The target is a DUF7674 family protein from Burkholderiales: MMENWNGFITNLTQVELLKLARDDAISDWGEDIKITVLFASIGRKIAEEFDEYLPDELVYIFNIIESAMSASDIGLKTLVATGLLEALYSKAASDAILWKRIENQLGEASRKYLIEWGGWSE

The starting binder is a nanobody (VHH): EVQLVESGGGLVQTGGSLRLSCTASGSMSSFAYMGWYRQVPGTQYELVAGIWSNGITDYEDSVKGRFTISRDNAKNTLYLQMNSLKPEDTGMYYCAGFNLDTIETSWGQGTQVTVSS

Co-folded model of the target and the binder:
Amino acid sequence: MMENWNGFITNLTQVELLKLARDDAISDWGEDIKITVLFASIGRKIAEEFDEYLPDELVYIFNIIESAMSASDIGLKTLVATGLLEALYSKAASDAILWKRIENQLGEASRKYLIEWGGWSE
Amino acid sequence: EVQLVESGGGLVQTGGSLRLSCTASGSMSSFAYMGWYRQVPGTQYELVAGIWSNGITDYEDSVKGRFTISRDNAKNTLYLQMNSLKPEDTGMYYCAGFNLDTIETSWGQGTQVTVSS
């Protein structure tokens, strides 16, 4: 159920490493952290810690991301796309092996956005 | 706060066309994403088309190939060209835009589209 960005963060932070990523971002930026920075921090941590997640955790994470990208809430969609997904790509893109593994986890809407934003060809 | 005002709705026969307009009271470039929603009263809002600030577009499967979203920043206007209209396209159509700086969604008042057989 993707009703707003608060619910999205709550669902993602059921995964312990992402709860820690949120807490680290708040520690670094303060309690008044801008939501765009929080979303970007989470995306970056998914890339940085990609090998630390369990397979079931990755499925859960990327299903929630894809649900947001397919949802009718344009605020959530925008925050996920421009914050989380762009940061995920930017962190991972220089490591082609890592990026291929992340790309394989992306749902159709997430992949479409990143391909078109990043300008790469399939 | 940027105000959005829709126009262009009306009654049209099946197979007909309409062009909806959504005019912004301020700079539309402040929206990272804009979209058109539709709703039949008593049902859920459906995002039928959207456009990113870089021009990339998204469409609901049921309208792909028939509807085209576009924006004209010089006129501060978002458009929805609706072709090959069907009775199931009937509903209240709303323009919306999301501002990344303020983390706010702006909504228009809606314009009625009615497609008769």

The site is mostly helical. It takes in target residues Met69 to Glu86, including a short loop around Ser72, with Lys112 to Trp117 on one flank and Trp5, Ile35 and Thr36 on another. Numbering runs sequentially along each chain, not by an antibody scheme.

All structures and binding outcomes here are computed, and none has been checked by experiment. Each step edits the reference, meaning the best design so far.

## Step 1: Y33M

Q: Binder Tyr33, in CDR1, rests against target Ile74 and Lys77. How does Y33M alter the interaction?

A: The predicted interaction is enhanced, and Y33M is kept. Met33 touches the same residues, but its neighbours shift. Binder Leu47, Ile56 and Leu100 gain target Lys77, Trp117 and Thr36, respectively. Binder Trp52 and Leu100 leave Thr78, and Leu100 also leaves Thr82. A slimmer, flexible side chain may let the surfaces settle together.

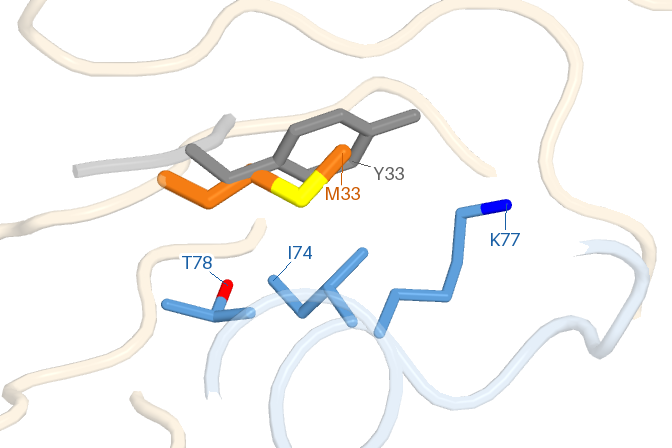
Y33M beside target Ile74, Lys77 and Thr78, with the old side chain gray, the new one orange and target residues blue. These views use one predicted model apiece and draw its polar contacts as dashes; the text follows the consensus of the predictions, so the two can differ.

## Step 2: I103L

Q: Binder Ile103, in CDR3, touches target Trp5 and Ile35. How does I103L stack up against the reference?

A: It comes out ahead in predicted binding and is carried forward. Leu103 keeps Ile35 but not Trp5 in this model. Binder Trp52 now packs against and hydrogen-bonds to target Thr78, while binder Leu100 loses target Leu79. Moving the side chain's branch point may ease the fit.

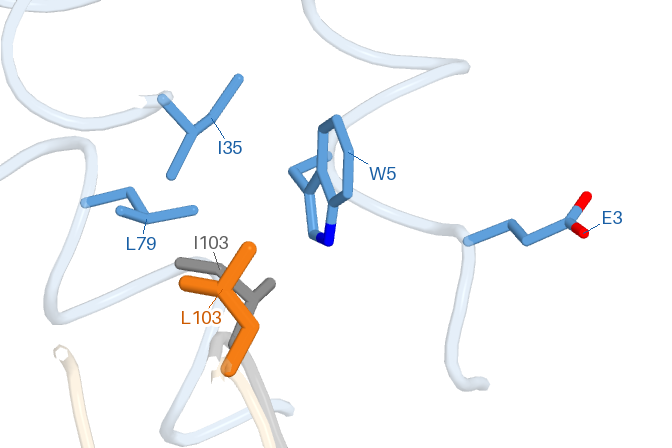
I103L with target Glu3, Trp5, Ile35 and Leu79.

## Step 3: I56V

Q: Binder Ile56, in CDR2, lies against target Tyr113, Glu116 and Trp117. Which binds more strongly, I56V or the reference?

A: Neither; the predictions look equivalent, so the reference stands. Val56 reaches the same residues, suggesting that isoleucine's extra carbon adds little.

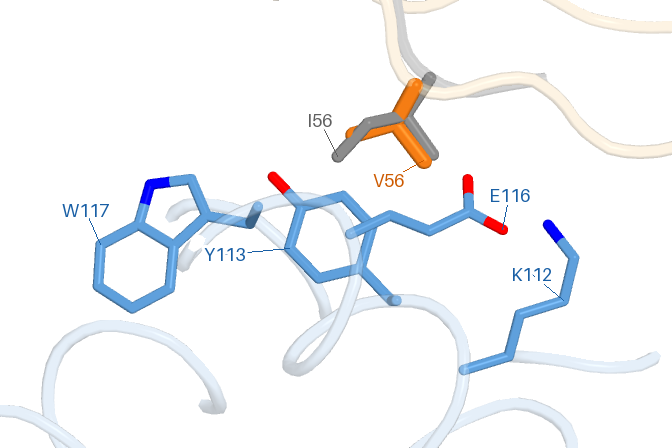
I56V with target Lys112, Tyr113, Glu116 and Trp117.

## Step 4: W52F+L100A

Q: Binder Trp52, in CDR2, touches target Met69, Lys77, Thr78, Ala81 and Tyr113, with a hydrogen bond to Thr78. Binder Leu100, in CDR3, touches target Thr36. What does W52F+L100A do to the interaction?

A: It enhances the modelled interaction, and both edits join the reference. Phe52 keeps Lys77, Ala81 and Tyr113, gives up Met69 and Thr78, and adds Thr82. Ala100 only grazes Thr36. Binder Phe98 gains target Leu79, while binder Leu47 loses Lys77. The smaller ring may sit better between the helices, but either edit could account for the gain.

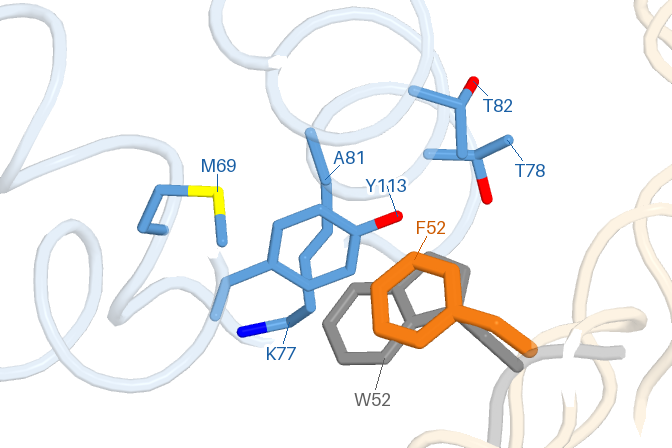
W52F among target Met69, Lys77, Thr78, Ala81, Thr82 and Tyr113.

## Step 5: N54S

Q: Binder Asn54, in CDR2, hydrogen-bonds to target Tyr113. How does N54S compare with the reference?

A: Predicted binding is roughly level, and Asn54 stays. Ser54 makes no lasting contact with the target. The lost bond may be worth little because water can replace it.

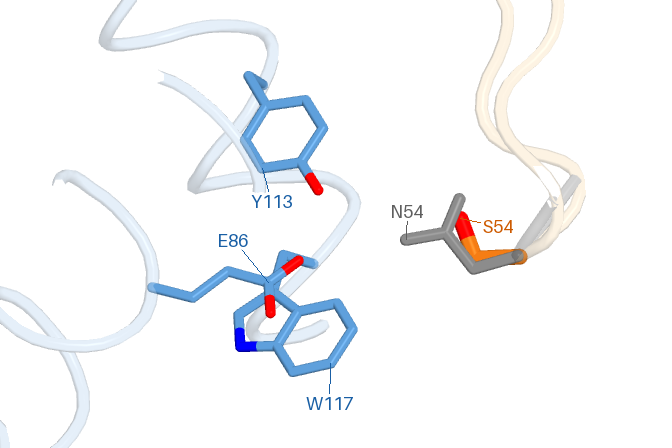
N54S with target Glu86, Tyr113 and Trp117.

## Step 6: F52E

Q: Binder Phe52 sits among target Lys77, Ala81, Thr82 and Tyr113. Rank F52E against the reference.

A: The reference is predicted to bind far more strongly and is retained. The variant cannot be placed on the target with confidence, so its contacts are unknown. Glutamate probably removes the ring's packing and puts a charge where burial is costly, even with Lys77 nearby.

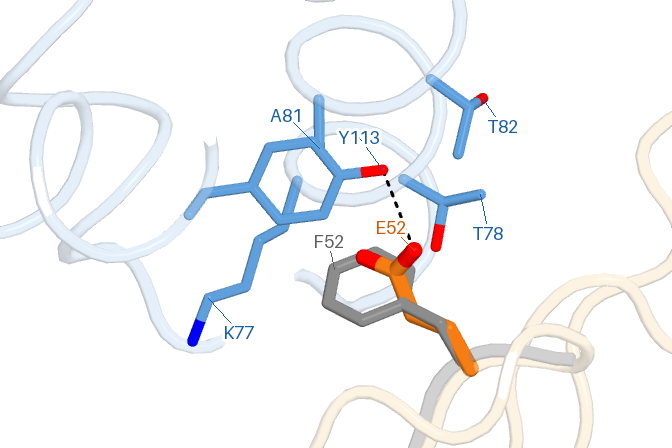
F52E with target Lys77, Thr78, Ala81, Thr82 and Tyr113.

## Step 7: D58T

Q: Binder Asp58, in CDR2, forms a salt bridge with target Lys77. State how D58T alters the interaction.

A: The computed interaction is essentially unaltered, and Asp58 stays. Thr58 loses the bridge and hardly reaches Lys77. The charge pair may only just repay the cost of shedding its water.

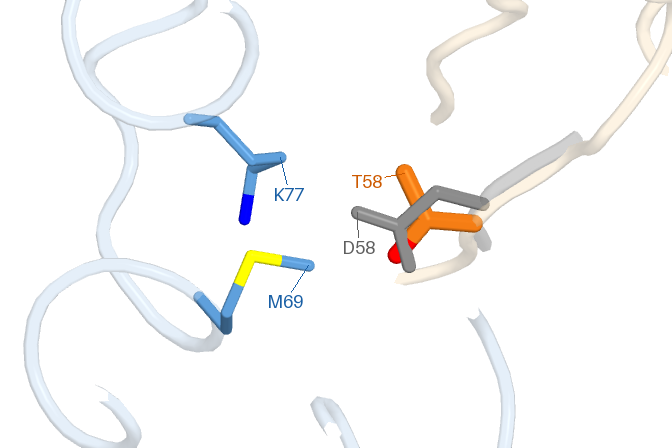
D58T near target Met69 and Lys77.

## Step 8: T105I

Q: Binder Thr105, in CDR3, only brushes target Ile74 in the reference. How does T105I stack up?

A: It is about level in predicted binding and is not adopted. Ile105 does pack against Ile74, but other binder residues already surround that side chain, so further cover may add little.

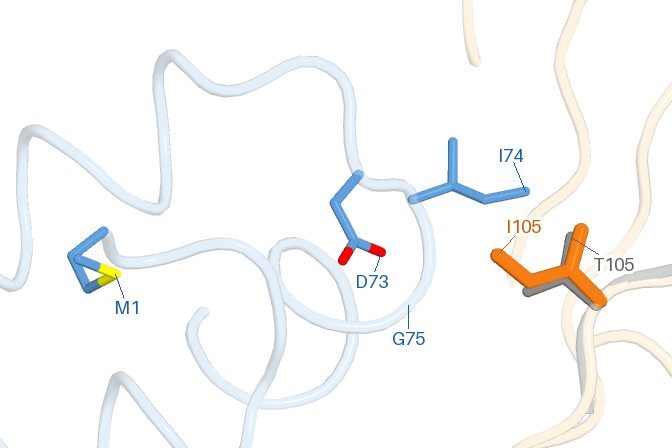
T105I with target Met1, Asp73, Ile74 and Gly75.

## Step 9: I56V

Q: Binder Ile56 still touches target Tyr113, Glu116 and Trp117. With Phe52 and Ala100 now in place, which binds more strongly, I56V or the reference?

A: Again they are predicted to be equivalent, and Ile56 remains. Val56 preserves those contacts, so either of these nonpolar, beta-branched side chains seems adequate.

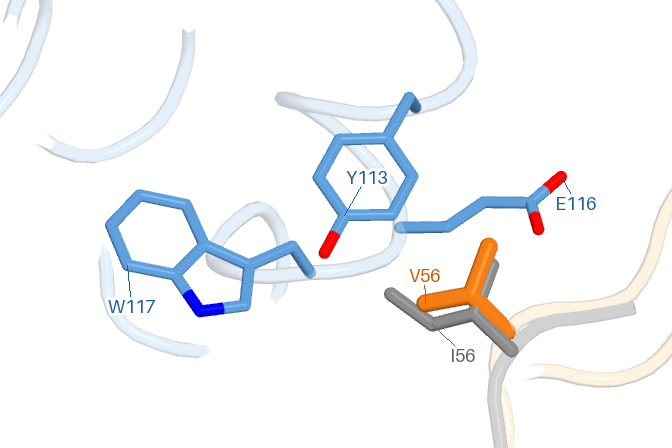
I56V beside target Tyr113, Glu116 and Trp117.

## Step 10: I56L+F98Y

Q: Binder Ile56 meets target Tyr113, Glu116 and Trp117, while binder Phe98, in CDR3, covers target Ile74, Gly75, Thr78 and Leu79. How does I56L+F98Y change the interaction?

A: The predicted interaction is diminished, and neither edit is kept. Leu56 retains the old partners, whereas Tyr98 loses Leu79. Leucine's different branching, tyrosine's hydroxyl or both could be responsible; this step cannot separate them.

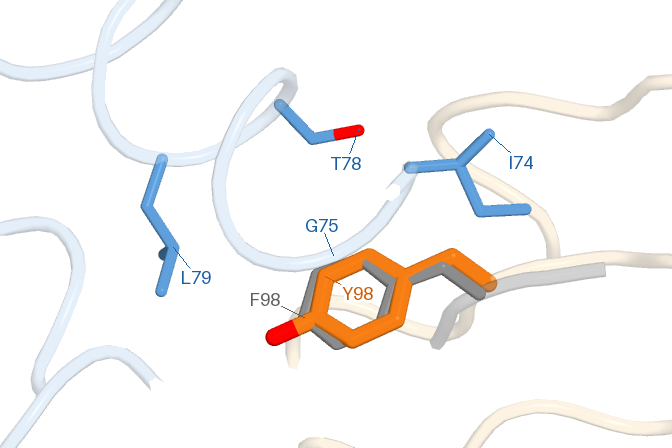
F98Y with target Ile74, Gly75, Thr78 and Leu79.

## Step 11: I56N

Q: I56N puts an amide where binder Ile56 meets target Tyr113, Glu116 and Trp117. Where does it stand against the reference?

A: It falls behind in predicted binding and is dropped. Asn56 still touches Tyr113 and Glu116 and hydrogen-bonds to the Tyr113 backbone, but loses Trp117. The new bond apparently cannot replace nonpolar packing on this aromatic patch.

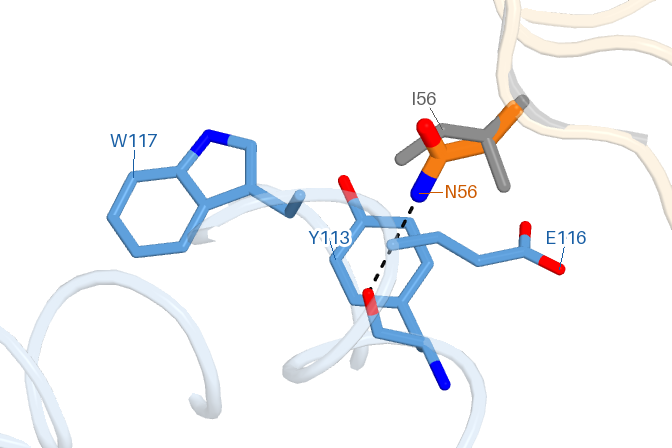
I56N with target Tyr113, Glu116 and Trp117.

## Step 12: F98P

Q: Binder Phe98 spans target Ile74, Gly75, Thr78 and Leu79. Which is the stronger binder, F98P or the reference?

A: The reference, by a large predicted margin, so Phe98 stays. Pro98 reaches only Ile74 and Gly75, and binder Leu47 loses its backbone hydrogen bond to target Ser72. Proline probably leaves a gap along the helix and may also distort the binder's backbone.

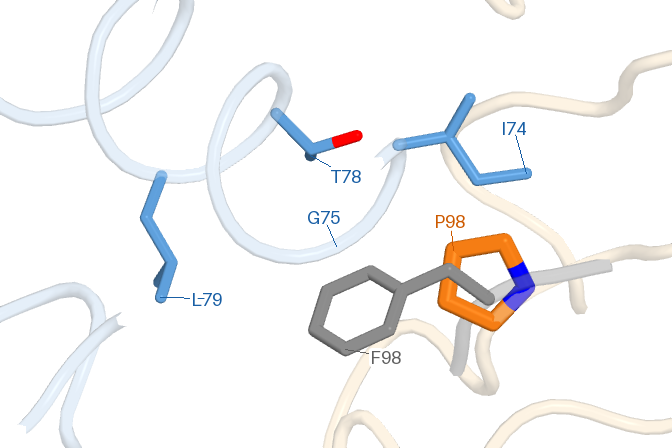
F98P with target Ile74, Gly75, Thr78 and Leu79.

## Step 13: I56T+A96I

Q: Binder Ile56 contacts target Tyr113, Glu116 and Trp117, and binder Ala96, in CDR3, grazes target Ile74. State the effect of I56T+A96I on the interaction.

A: The modelled interaction weakens, and the reference stands. Thr56 loses Trp117, while Ile96 presses against Ile74. Binder Leu47 trades Ile74 for Lys77, and binder Met33 gains target Thr78. Losing Trp117 echoes I56N, but crowding around Ile74 is also plausible, so neither edit can be singled out.

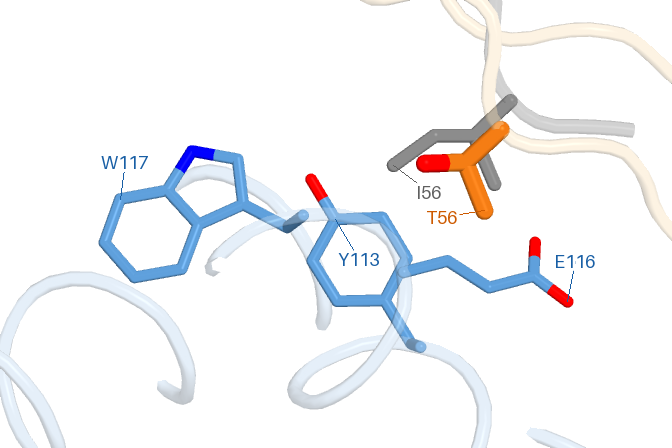
I56T with target Tyr113, Glu116 and Trp117.

## Step 14: A32G+F98R

Q: Binder Ala32, in CDR1, brushes target Thr78, and binder Phe98 lies on target Ile74, Gly75, Thr78 and Leu79. How does A32G+F98R stack up?

A: It is far behind in predicted binding and is discarded. The nanobody docks differently: Arg98 touches target Leu17, hydrogen-bonds to the Glu52 backbone and forms a salt bridge with Glu57, while Gly32 skims target Glu16. A charge likely suits the original, largely nonpolar patch poorly, though the glycine may contribute too.

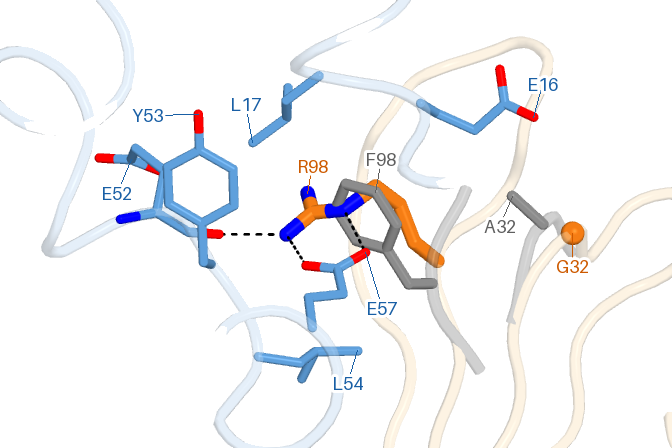
A32G+F98R, with the old binder laid onto the new pose, near target Glu16, Leu17, Glu52, Tyr53, Leu54 and Glu57.

## Step 15: F52I+D101N

Q: Binder Phe52 touches target Lys77, Ala81, Thr82 and Tyr113, whereas binder Asp101, in CDR3, has no stable target partner. Rank F52I+D101N against the reference.

A: The reference is computed to bind far more strongly and remains in place. Ile52 keeps only Tyr113, Asn101 still lacks a partner, and binder Leu47 loses its backbone hydrogen bond to target Ser72. The contacts suggest that the missing ring matters, although F52I is not tested alone.

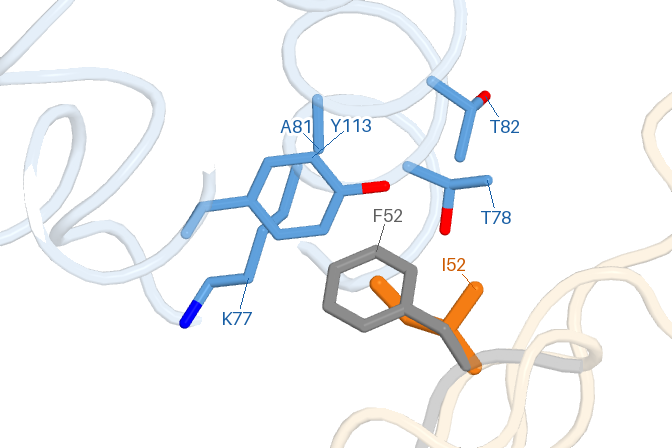
F52I with target Lys77, Thr78, Ala81, Thr82 and Tyr113.

## Step 16: G35K

Q: Binder Gly35, in CDR1, makes only faint contact with target Ile74. How does G35K alter the interaction?

A: The predicted interaction is greatly diminished, and Gly35 stays. The binder takes another pose, in which Lys35 touches target Thr82, hydrogen-bonds to its backbone and forms a salt bridge with Glu86. Glycine probably leaves room for Ile74 that a long, charged side chain takes away.

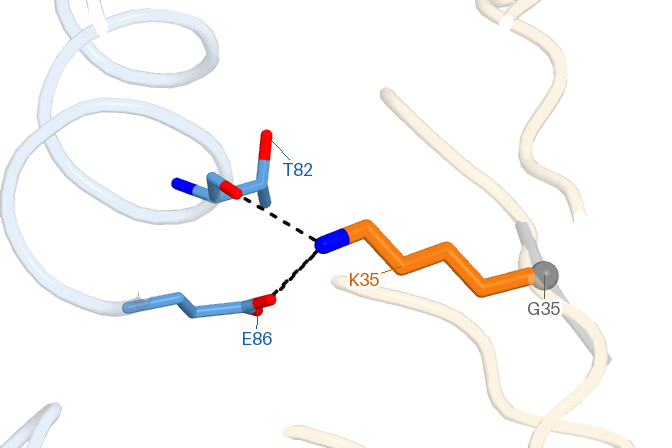
G35K, with the old binder laid onto the new pose, near target Thr82 and Glu86.

## Step 17: A32N

Q: Binder Ala32 lightly touches target Thr78. How does A32N fare against the reference?

A: It is roughly level in predicted binding, so the reference is unchanged. Asn32 also just skims Thr78, and binder Leu47 gains target Lys77. This side chain seems too peripheral to matter much.

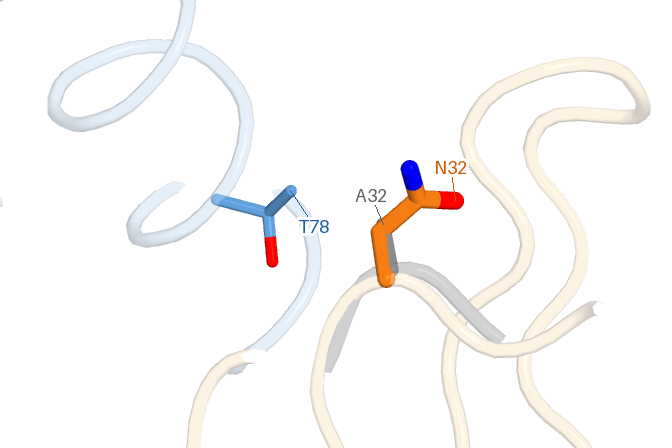
A32N beside target Thr78.

## Step 18: F98Y

Q: Binder Phe98 rests on target Ile74, Gly75, Thr78 and Leu79. Which binds more strongly, F98Y alone or the reference?

A: Neither is clearly stronger in the prediction, and Phe98 is retained. Tyr98 keeps all but Leu79, and binder Leu103 loses the contact it has with target Trp5 in the current reference. The ring seems to preserve the essential packing. This points to I56L, alone or combined with F98Y, as the source of the loss in step 10.

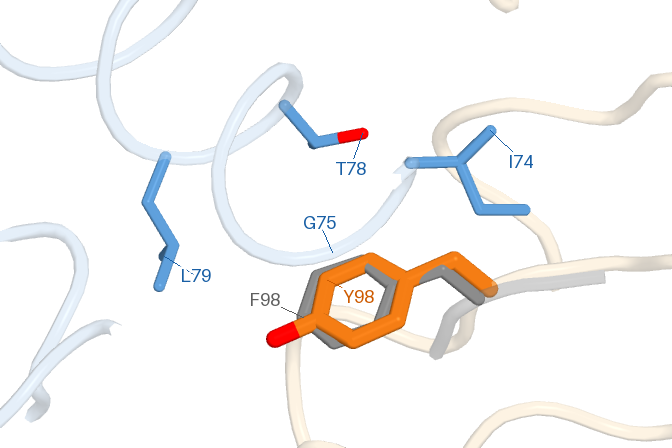
F98Y beside target Ile74, Gly75, Thr78 and Leu79.

## The final design

The best design is the one from step 4, carrying Y33M+W52F+L100A+I103L. It is predicted to bind far better than the start, and its interface is modelled with confidence.

Its sequence is: EVQLVESGGGLVQTGGSLRLSCTASGSMSSFAMMGWYRQVPGTQYELVAGIFSNGITDYEDSVKGRFTISRDNAKNTLYLQMNSLKPEDTGMYYCAGFNADTLETSWGQGTQVTVSS

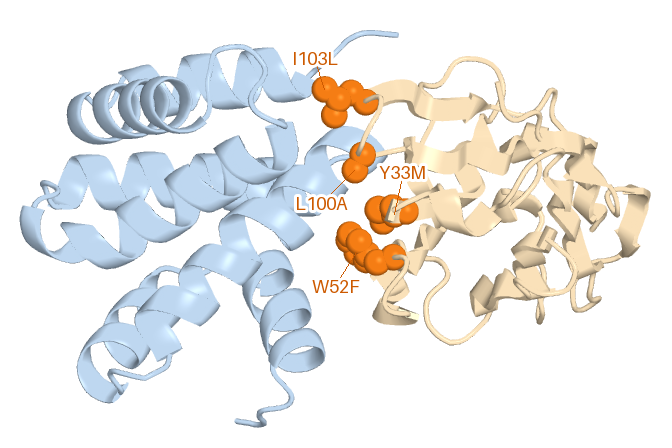
The final complex, with the target pale blue, the binder pale orange and side chains that differ from the start as orange spheres.

## What this target wants

The predictions favor aromatic rings at binder positions 52 and 98. Phenylalanine at 52 fits among target Lys77, Ala81, Thr82 and Tyr113, and phenylalanine or tyrosine at 98 covers Ile74, Gly75 and Thr78. Every variant lacking either ring fares far worse, though some carry a second edit.

Around target Ile74, the favored arrangement is binder Met33 with space left by Gly35. Framework Tyr37 and Leu47 also pack there and hydrogen-bond to target Ser72, although no edit tests them. On the flanks, the predictions favor leucine at binder position 103, near target Ile35, and isoleucine or valine at 56, against target Tyr113 and Trp117. Alanine at 100 is compatible, but its own contribution is unknown. Binder positions 32, 54, 58 and 105 tolerate the single edits tried, without gain.

The predictions argue against charge at binder positions 35, 52 and probably 98, proline at 98, and polar side chains or perhaps leucine at 56. Overall, they reward well-fitted nonpolar packing more than an extra hydrogen bond or salt bridge.